# Side-chain replacements in a nanobody designed against a CopY family repressor

The target was a CopY family transcriptional repressor from Candidatus Shapirobacteria, possibly a single domain of the protein.

Target sequence: MNCDCHCNGKCKMLGALEQKIMETLWSSPVPLKPSEVLAQIDGGQAYTTVMTVLKRMADKKIVIRKMKNRVYYYQAAQDKCSFASEALDDLFRRLFSSYGGYTVTAFKKIAKKSGFSL

Starting nanobody (VHH) sequence, numbered sequentially: QVQLQESGGGLVQAGGSLRLSCAASGRTFSRYAFGWFRQAPGKEREFVAAISRNGGTTKYVDSVKGRFTISRDNSKNTVYLEMNSLKPEDTAVYYCGAEEGWPLPVPSEIFYDYWGQGTQVTVSS

Modelled complex:
């Protein structure tokens, strides 16, 4: 299920690299500069790719950046719980609108497969 | 653009309590997030607690969790640190810092631009 960001910035489905960056930022006790983010991401990303993606995420206000000592530092705009809650709330609302009860059936199946009880 | 003044320090016996206050001057108090840091003799300044701009999120160093509470009162332009179950290891000069409001509390002094002069807390055994 793909989420197009026609929801005026409320769609918070992340691409693969964006997700890795957010997990890195959420696990960090402090704002990070791009080199520190890169060091914690596995998978051979170029520095310039991480910088470009971080800037785009800041433009979308998914992260906040501030200049300190001539380098930009980045922090998640929300904690993981708040981000996930808003993103999932919006996603499920749209899925219920589109697919009704089929959304419930799919959720129950996936939750059970993932080890959660309802 | 903000001036900070700590108060409420003093001498207390182990197990006792203190409440530190950090009065901020200026109409820009609501734009800042705040942190409490402490520095014992011969040691680097260490993070104690931080509170977000809107007061909705707090962070504590592990050694004070459950004993210390940070809060803010925007009507009084004041940040508080309630310290309970004090230990000799808590003896330090306590500093209040302000920063331009990162979304989440920041436990690193390098991001704080404004500082008070500090208040001494001494916990005797």
């Amino acid at each position: 299920m793909n989420c197009d960001c026609h929801c005026n910035g409320k769609c918070k489905m992340l691409g693969a690299l964006e997700q890795k960056i957010m997990e890195t930022l959420w696990s960090s006790p402090v704002p990070l500069k791009p080199s520190e983010v890169l060091a914690q991401i596995d998978g051979g990303q170029a520095y310039t790719t991480v910088m470009t993606v971080l800037k785009r995420m800041a433009d979308k206000k998914i992260v906040i950046r501030k200049m300190k000592n001539r380098v930009y530092y980045y922090q998640a705009a929300q904690d993981k719980c708040s981000f996930a809650s808003e993103a999932l709330d919006d996603l499920f609302r749209r899925l219920f609108s589109s697919y009704g009860g089929y959304t419930v059936t799919a959720f129950k199946k996936i939750a059970k497969k993932s080890g959660f009880s309802l | 653009q903000v001036q900070l003044q700590e108060s409420g320090g003093g001498l207390v016996q182990a197990g006792g309590s203190l409440r530190l206050s950090c009065a901020a001057s200026g109409r820009t108090f609501s734009r800042y997030a705040f942190g409490w840091f402490r520095q014992a003799p011969g040691k680097e300044r260490e993070f104690v607690a931080a509170i977000s701009r809107n007061g909705g999120t707090t962070k504590y160093v592990d050694s004070v969790k459950g004993r210390f509470t940070i809060s803010r009162d925007n009507s009084k332009n004041t940040v508080y640190l309630e310290m309970n179950s004090l230990k000799p290891e808590d003896t330090a000069v306590y500093y209040c810092g302000a920063e331009e409001g990162w979304p989440l509390p920041v436990p690193s002094e390098i991001f704080y631009d404004y500082w008070g002069q500090g208040t001494q807390v001494t916990v005797s055994s």

All structures and binding outcomes below were computational predictions, and none was measured experimentally.

## 1. Trp102→Lys and Phe111→Thr

These two CDR3 replacements were computed to be strongly unfavorable relative to the starting sequence. Trp102 had packed against target Pro31, Ile64, Arg65, Lys66, Tyr73, Tyr74 and Gln75, and Phe111 against Pro31 and Tyr73. The variant could not be reliably placed on the target, probably because a flexible cation and a small polar residue were poor substitutes for aromatic rings.

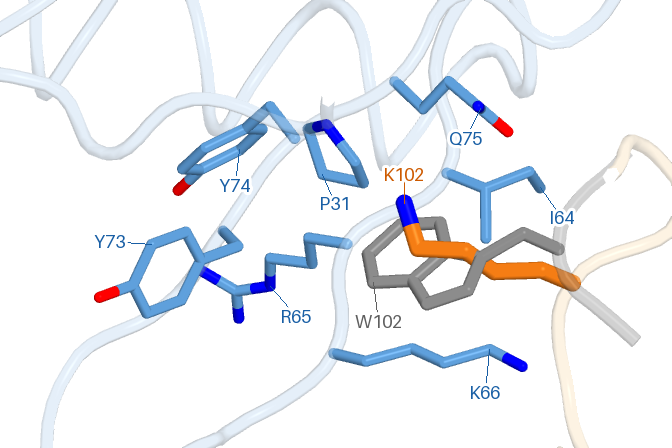
Trp102→Lys, overlaid on the parent pose, near target Pro31, Ile64 and Tyr73, with the old side chain gray, the new one orange and target residues blue. Each close-up shows one of several predicted models, with close polar atoms joined by dashes; a bond that most other predictions lack is treated as absent in the text.

## 2. Pro107→Ala and Phe111→Leu

This CDR3 pair was expected to reduce affinity sharply. Pro107 had rested on Pro29 and Val30 in a target loop, beside the patch covered by Phe111. No dependable binding geometry emerged. Both side chains became smaller, which may have left this hydrophobic surface poorly covered.

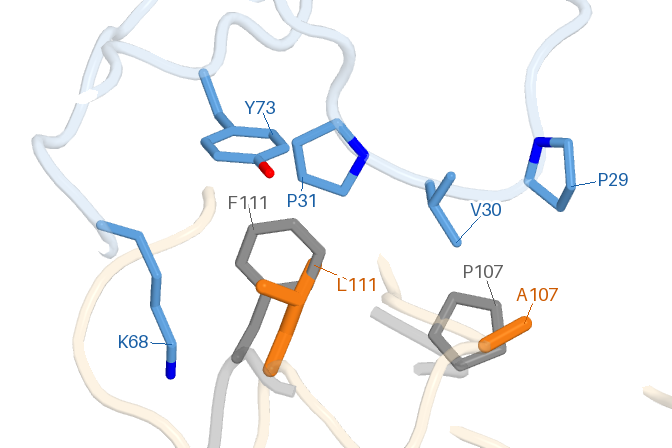
Pro107→Ala and Phe111→Leu with target Pro29, Val30, Pro31 and Tyr73.

## 3. Lys59→Asn and Ser108→Arg

Together, Lys59→Asn in CDR2 and Ser108→Arg in CDR3 were computed to be unfavorable. Neither residue at position 59 engaged the target consistently, and Arg108 lay against target Val30 as serine had. Trp102 lost its contact with target Arg65, but the responsible replacement could not be identified.

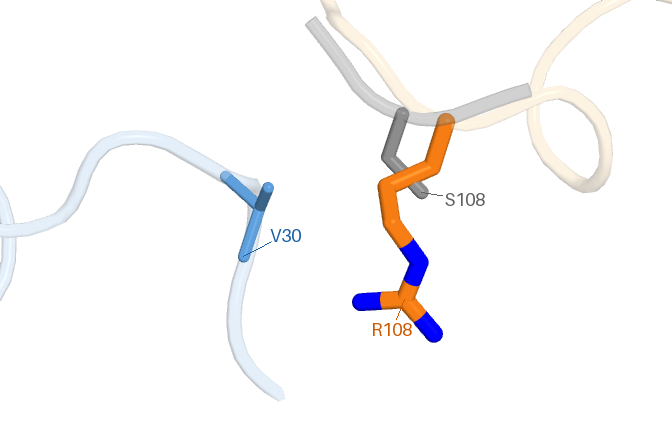
Ser108→Arg beside target Val30.

## 4. Pro107→Ile

Isoleucine at position 107 was expected to enhance affinity, and this variant became the parent sequence. Ile107 still packed on target Pro29 and added a backbone-to-backbone hydrogen bond with it. Proline lacks an amide hydrogen, so making one available plausibly accounted for the gain. Target Val30 was now covered by Phe111 instead of residues 107 and 108.

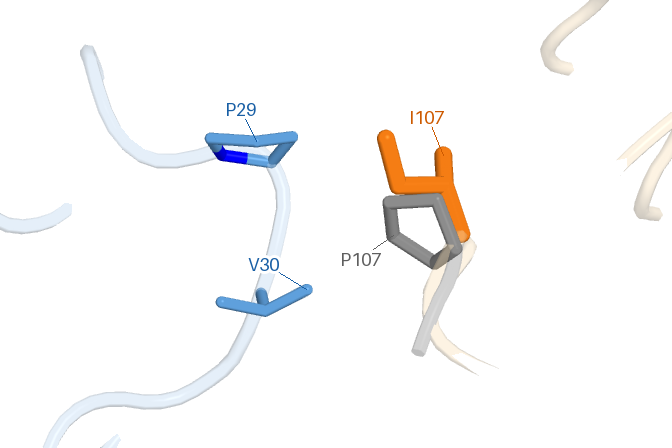
Pro107→Ile with target Pro29 and Val30.

## 5. Trp102→Phe

The calculation found Trp102→Phe unfavorable. Phenylalanine occupied much the same site, gaining target Arg65 but losing Tyr74. Elsewhere, Phe111 and Asp113 formed polar contacts with target Lys66 and Ser108 regained Val30, while the Ile107 hydrogen bond, the Leu104 contact with Asp79 and the Phe111 contact with Val30 disappeared. The smaller ring appeared to seat CDR3 differently.

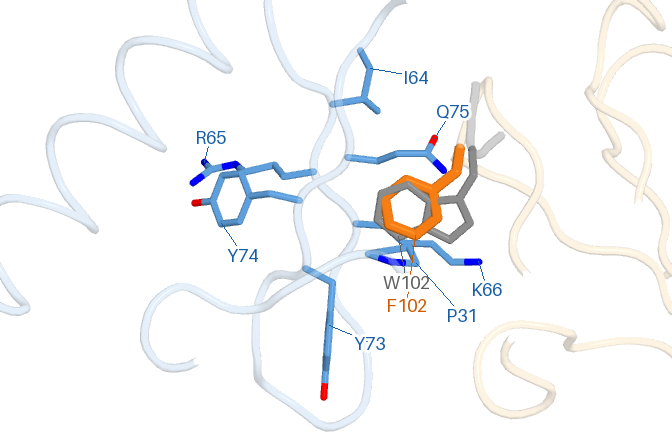
Trp102→Phe among target Pro31, Ile64, Lys66, Tyr73 and Tyr74.

## 6. Ser108→Arg and Asp113→Glu

A large reduction in affinity was expected for this CDR3 combination. Ser108 had only grazed target Val30, whereas Asp113 had formed a salt bridge with target Lys68. The variant's position on the target was uncertain. Glutamate preserved the charge, so its extra length, the bulky arginine or both may have interfered.

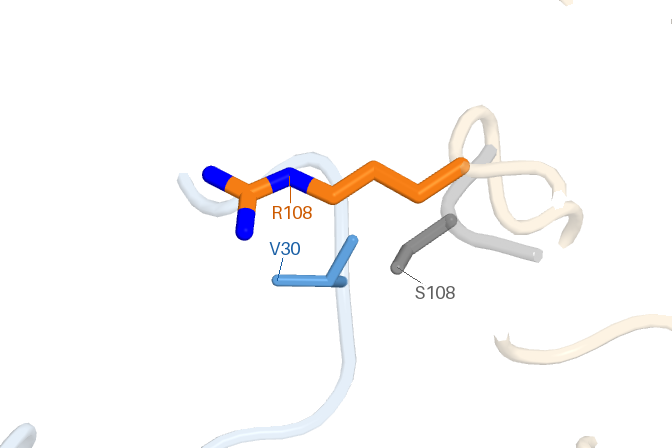
Ser108→Arg next to target Val30.

## 7. Pro103→Met and Leu104→Gln

Replacing these CDR3 neighbors was computed to be highly unfavorable. Pro103 had contacted target Ile64 and Ala77. Leu104 had packed on Gln75, Gln78 and Asp79 and hydrogen-bonded to Gln75 through the backbone. The model found no convincing complex, perhaps because the loop lost both the rigidity of proline and the nonpolar surface of leucine.

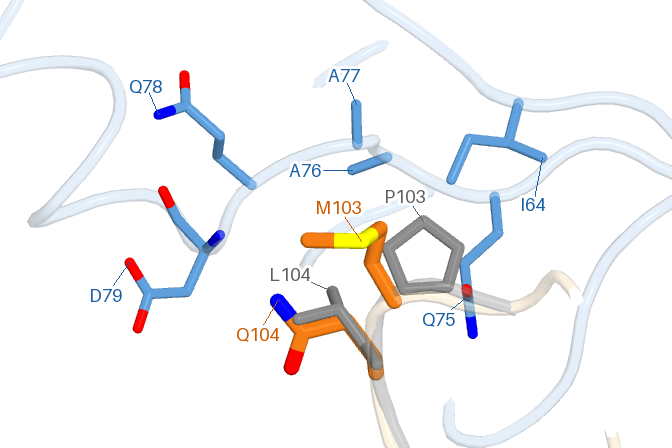
Pro103→Met and Leu104→Gln with target Ile64, Gln75, Ala77, Gln78 and Asp79.

## 8. Thr57→Ile and Ile107→Leu

This pair was computed to be favorable and was carried into the parent sequence. In CDR2, Thr57 had made no persistent target contact, whereas Ile57 packed against target Asp79. Leu107 retained the packing and hydrogen bond with target Pro29. The added CDR2 contact was a plausible source of the gain, although neither replacement was tested alone.

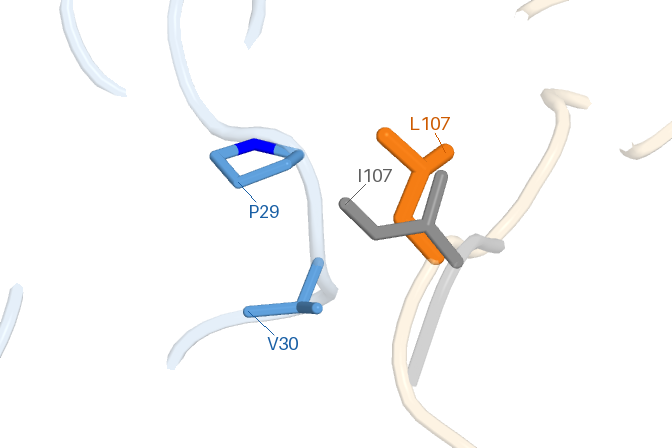
Ile107→Leu with target Pro29 and Val30.

## 9. Leu104→Ile and Leu107→Pro

Affinity was expected to fall with these two replacements. Ile104 kept its hydrogen bond to target Gln75 but no longer reached Gln78, and Ile57 lost target Asp79. Pro107 packed on target Pro29 without the backbone hydrogen bond, consistent with a role for the amide hydrogen at this position.

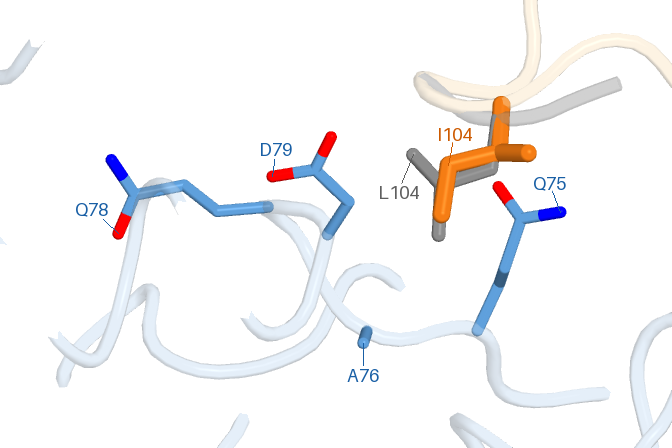
Leu104→Ile with target Gln75, Gln78 and Asp79.

## 10. Glu100→Lys and Leu104→Asn

The computed effect of this CDR3 pair was strongly unfavorable. Glu100 had formed a backbone hydrogen bond with target Lys66, and Leu104 had lain along Gln75, Gln78 and Asp79. The variant yielded no trustworthy pose. Charge reversal near a target lysine and a shorter, polar residue at 104 could each have contributed.

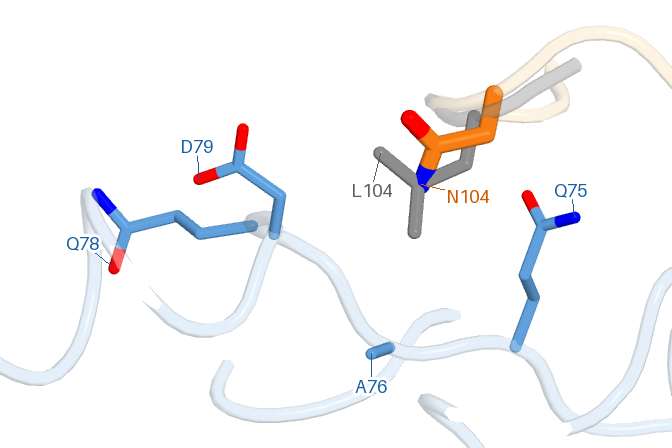
Leu104→Asn with target Gln75, Gln78 and Asp79.

## 11. Glu99→Leu and Ile110→Glu

These CDR3 replacements were expected to enhance affinity, and both entered the parent sequence. Position 99 had no stable target contact before or after, and Glu110 kept the backbone hydrogen bond to target Lys68. The new contacts arose elsewhere: Trp102 with target Arg65, Leu104 with Ala76, and Val106 with Val30. This suggested an indirect improvement in loop fit that could not be assigned to either replacement.

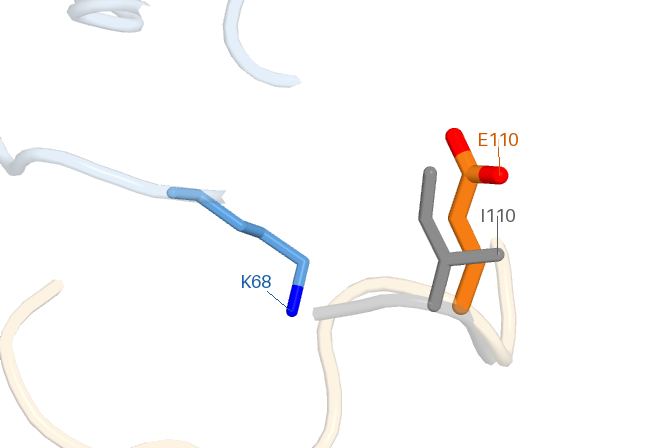
Ile110→Glu beside target Lys68.

## 12. Leu104→Ile

On its own, Leu104→Ile was computed to be unfavorable. Isoleucine kept the hydrogen bond to target Gln75 and the packing on Gln75, Ala76, Gln78 and Asp79, so the contacts did not explain the result. Branching closer to the backbone may have suited the loop less well.

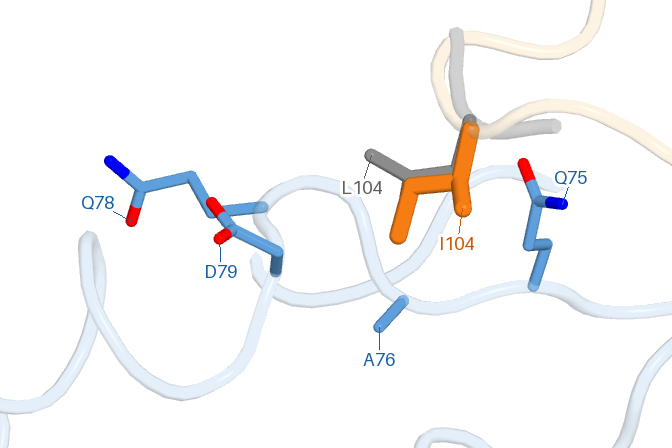
Leu104→Ile with target Gln75, Ala76, Gln78 and Asp79.

## 13. Ile57→Leu and Phe111→Leu

Leucine at both positions was expected to reduce affinity. Leu57 only brushed target Asp79. Leu111 kept target Pro31 and Lys68 but lost Val30 and Tyr73, and Val106 also lost Val30. An aliphatic side chain seemed unable to span the phenylalanine site, though the weakened CDR2 contact may also have mattered.

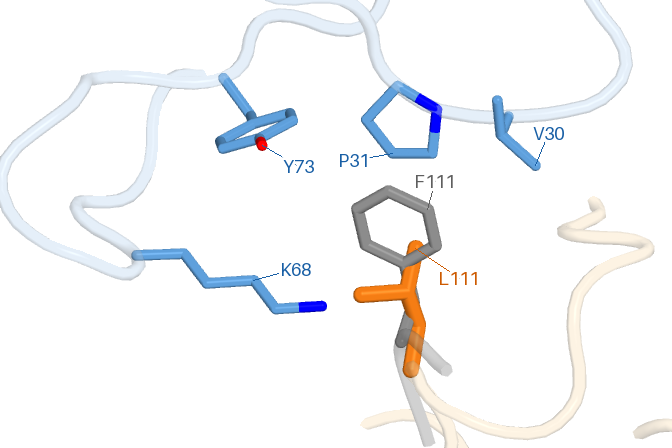
Phe111→Leu with target Val30, Pro31, Lys68 and Tyr73.

## 14. Glu110→Arg

This charge reversal was computed to be roughly neutral, and the parent sequence was retained. Arginine preserved the backbone hydrogen bond to target Lys68, as isoleucine and glutamate had. Side-chain charge therefore appeared to matter little here.

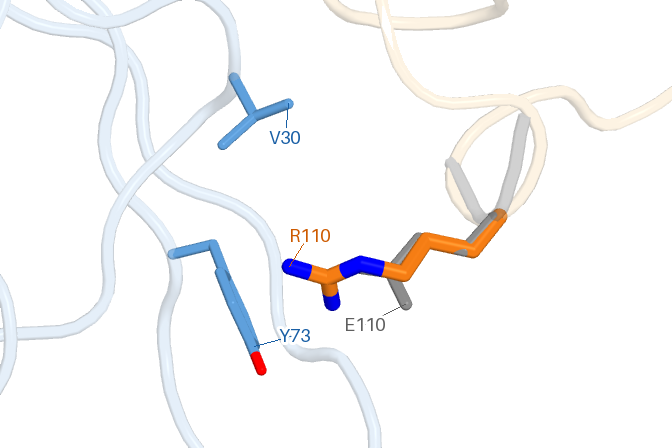
Glu110→Arg with target Val30 and Tyr73.

## 15. Trp102→Phe and Pro105→Ser

The model rated this CDR3 combination as very unfavorable. Trp102 had made extensive contacts, while Pro105 had only skirted target Pro29 and Gln75. No well-defined complex was obtained. Phe102 alone had been unfavorable in an earlier parent, and added loop flexibility from serine may have compounded the loss.

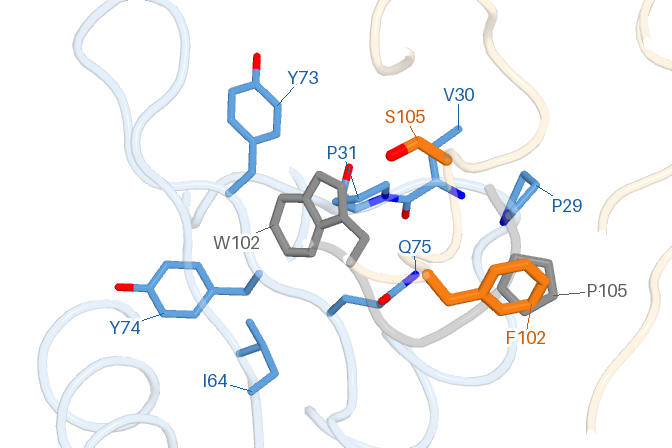
Trp102→Phe and Pro105→Ser, overlaid on the parent pose, with target Pro29, Pro31, Ile64, Tyr73 and Gln75.

## 16. Ile57→Phe

Phenylalanine at position 57 left the expected affinity essentially unchanged and was not adopted. It packed on target Asp79 as isoleucine had, so the larger ring offered no evident advantage.

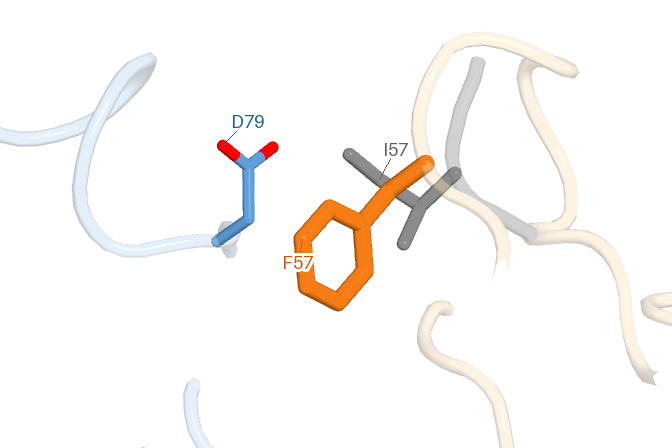
Ile57→Phe beside target Asp79.

## 17. Trp102→His and Leu104→Phe

This pair was expected to reduce affinity substantially. Trp102 had covered target Pro31 and the strand residues around Ile64 and Tyr73, with Leu104 against Gln75 and the adjoining loop. The binding mode was now unresolved. The smaller, more polar histidine probably filled its site poorly, and phenylalanine may have crowded the neighboring one.

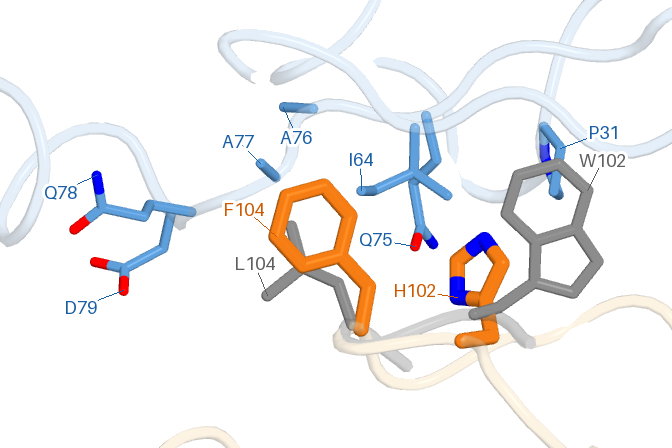
Trp102→His and Leu104→Phe, overlaid on the parent pose, with target Pro31, Ile64, Gln75 and Gln78.

## 18. Pro103→Phe and Leu104→Phe

Two adjacent phenylalanines were computed to be strongly unfavorable. Phe103 kept target Ala77, exchanged Ile64 for Gln78 and gained a backbone hydrogen bond to Gln75. Phe104 retained the leucine's contacts and also reached target Trp26. However, Ile57 lost target Asp79 and Glu110 lost its hydrogen bond to Lys68, suggesting that the local bulk displaced other parts of the nanobody.

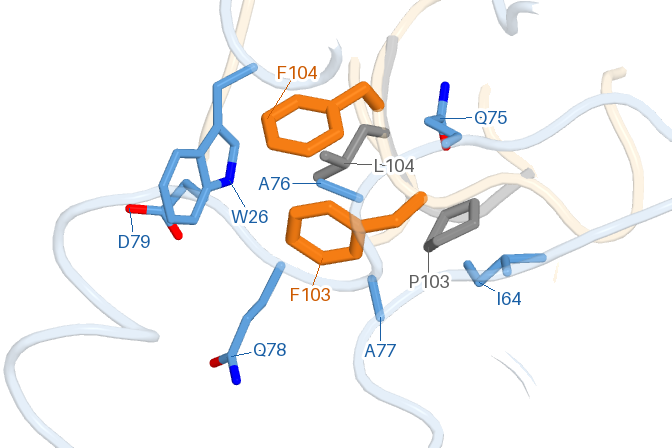
Pro103→Phe and Leu104→Phe with target Trp26, Ile64, Gln75, Ala77 and Gln78.

## Final design and target preferences

The best design was variant 11, which differed from the start by Thr57→Ile, Glu99→Leu, Pro107→Leu and Ile110→Glu. It was computed to be far more favorable than the starting nanobody, with a confidently modelled interface.

Final sequence: QVQLQESGGGLVQAGGSLRLSCAASGRTFSRYAFGWFRQAPGKEREFVAAISRNGGITKYVDSVKGRFTISRDNSKNTVYLEMNSLKPEDTAVYYCGALEGWPLPVLSEEFYDYWGQGTQVTVSS

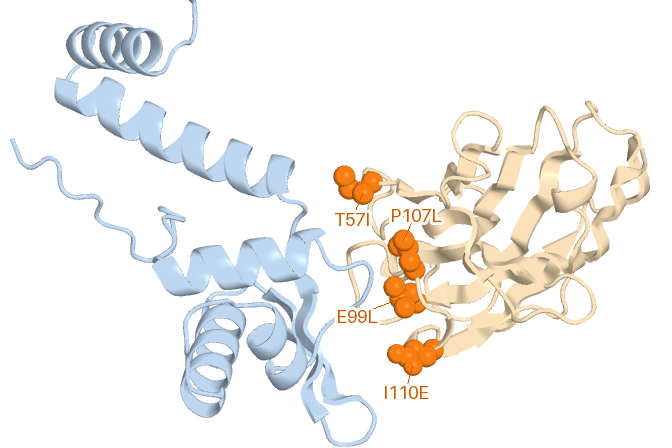
The final complex, with the target pale blue, the nanobody pale orange and side chains differing from the start as orange spheres.

The predictions favored an interface carried by CDR3, with tryptophan at 102 across target Pro31 and the adjacent strands, and phenylalanine at 111 over Val30, Pro31, Lys68 and Tyr73. Leucine was preferred at 104, against target Gln75 and the following loop. Position 107 suited leucine or isoleucine, which could both pack on and hydrogen-bond to target Pro29. In CDR2, isoleucine or phenylalanine at 57 reached target Asp79.

Position 110 bonded through the backbone and tolerated either charge. The best design also kept Glu100, Pro103, Pro105 and Asp113, whose salt bridge was now with target Lys66. These were replaced only in combinations, so their individual importance remained uncertain.

The predictions argued against smaller side chains at 102, isoleucine at 104 and proline at 107. With less certainty, because the replacements were paired, they also disfavored nonaromatic residues at 111, polar or bulky residues at 104, and arginine at 108.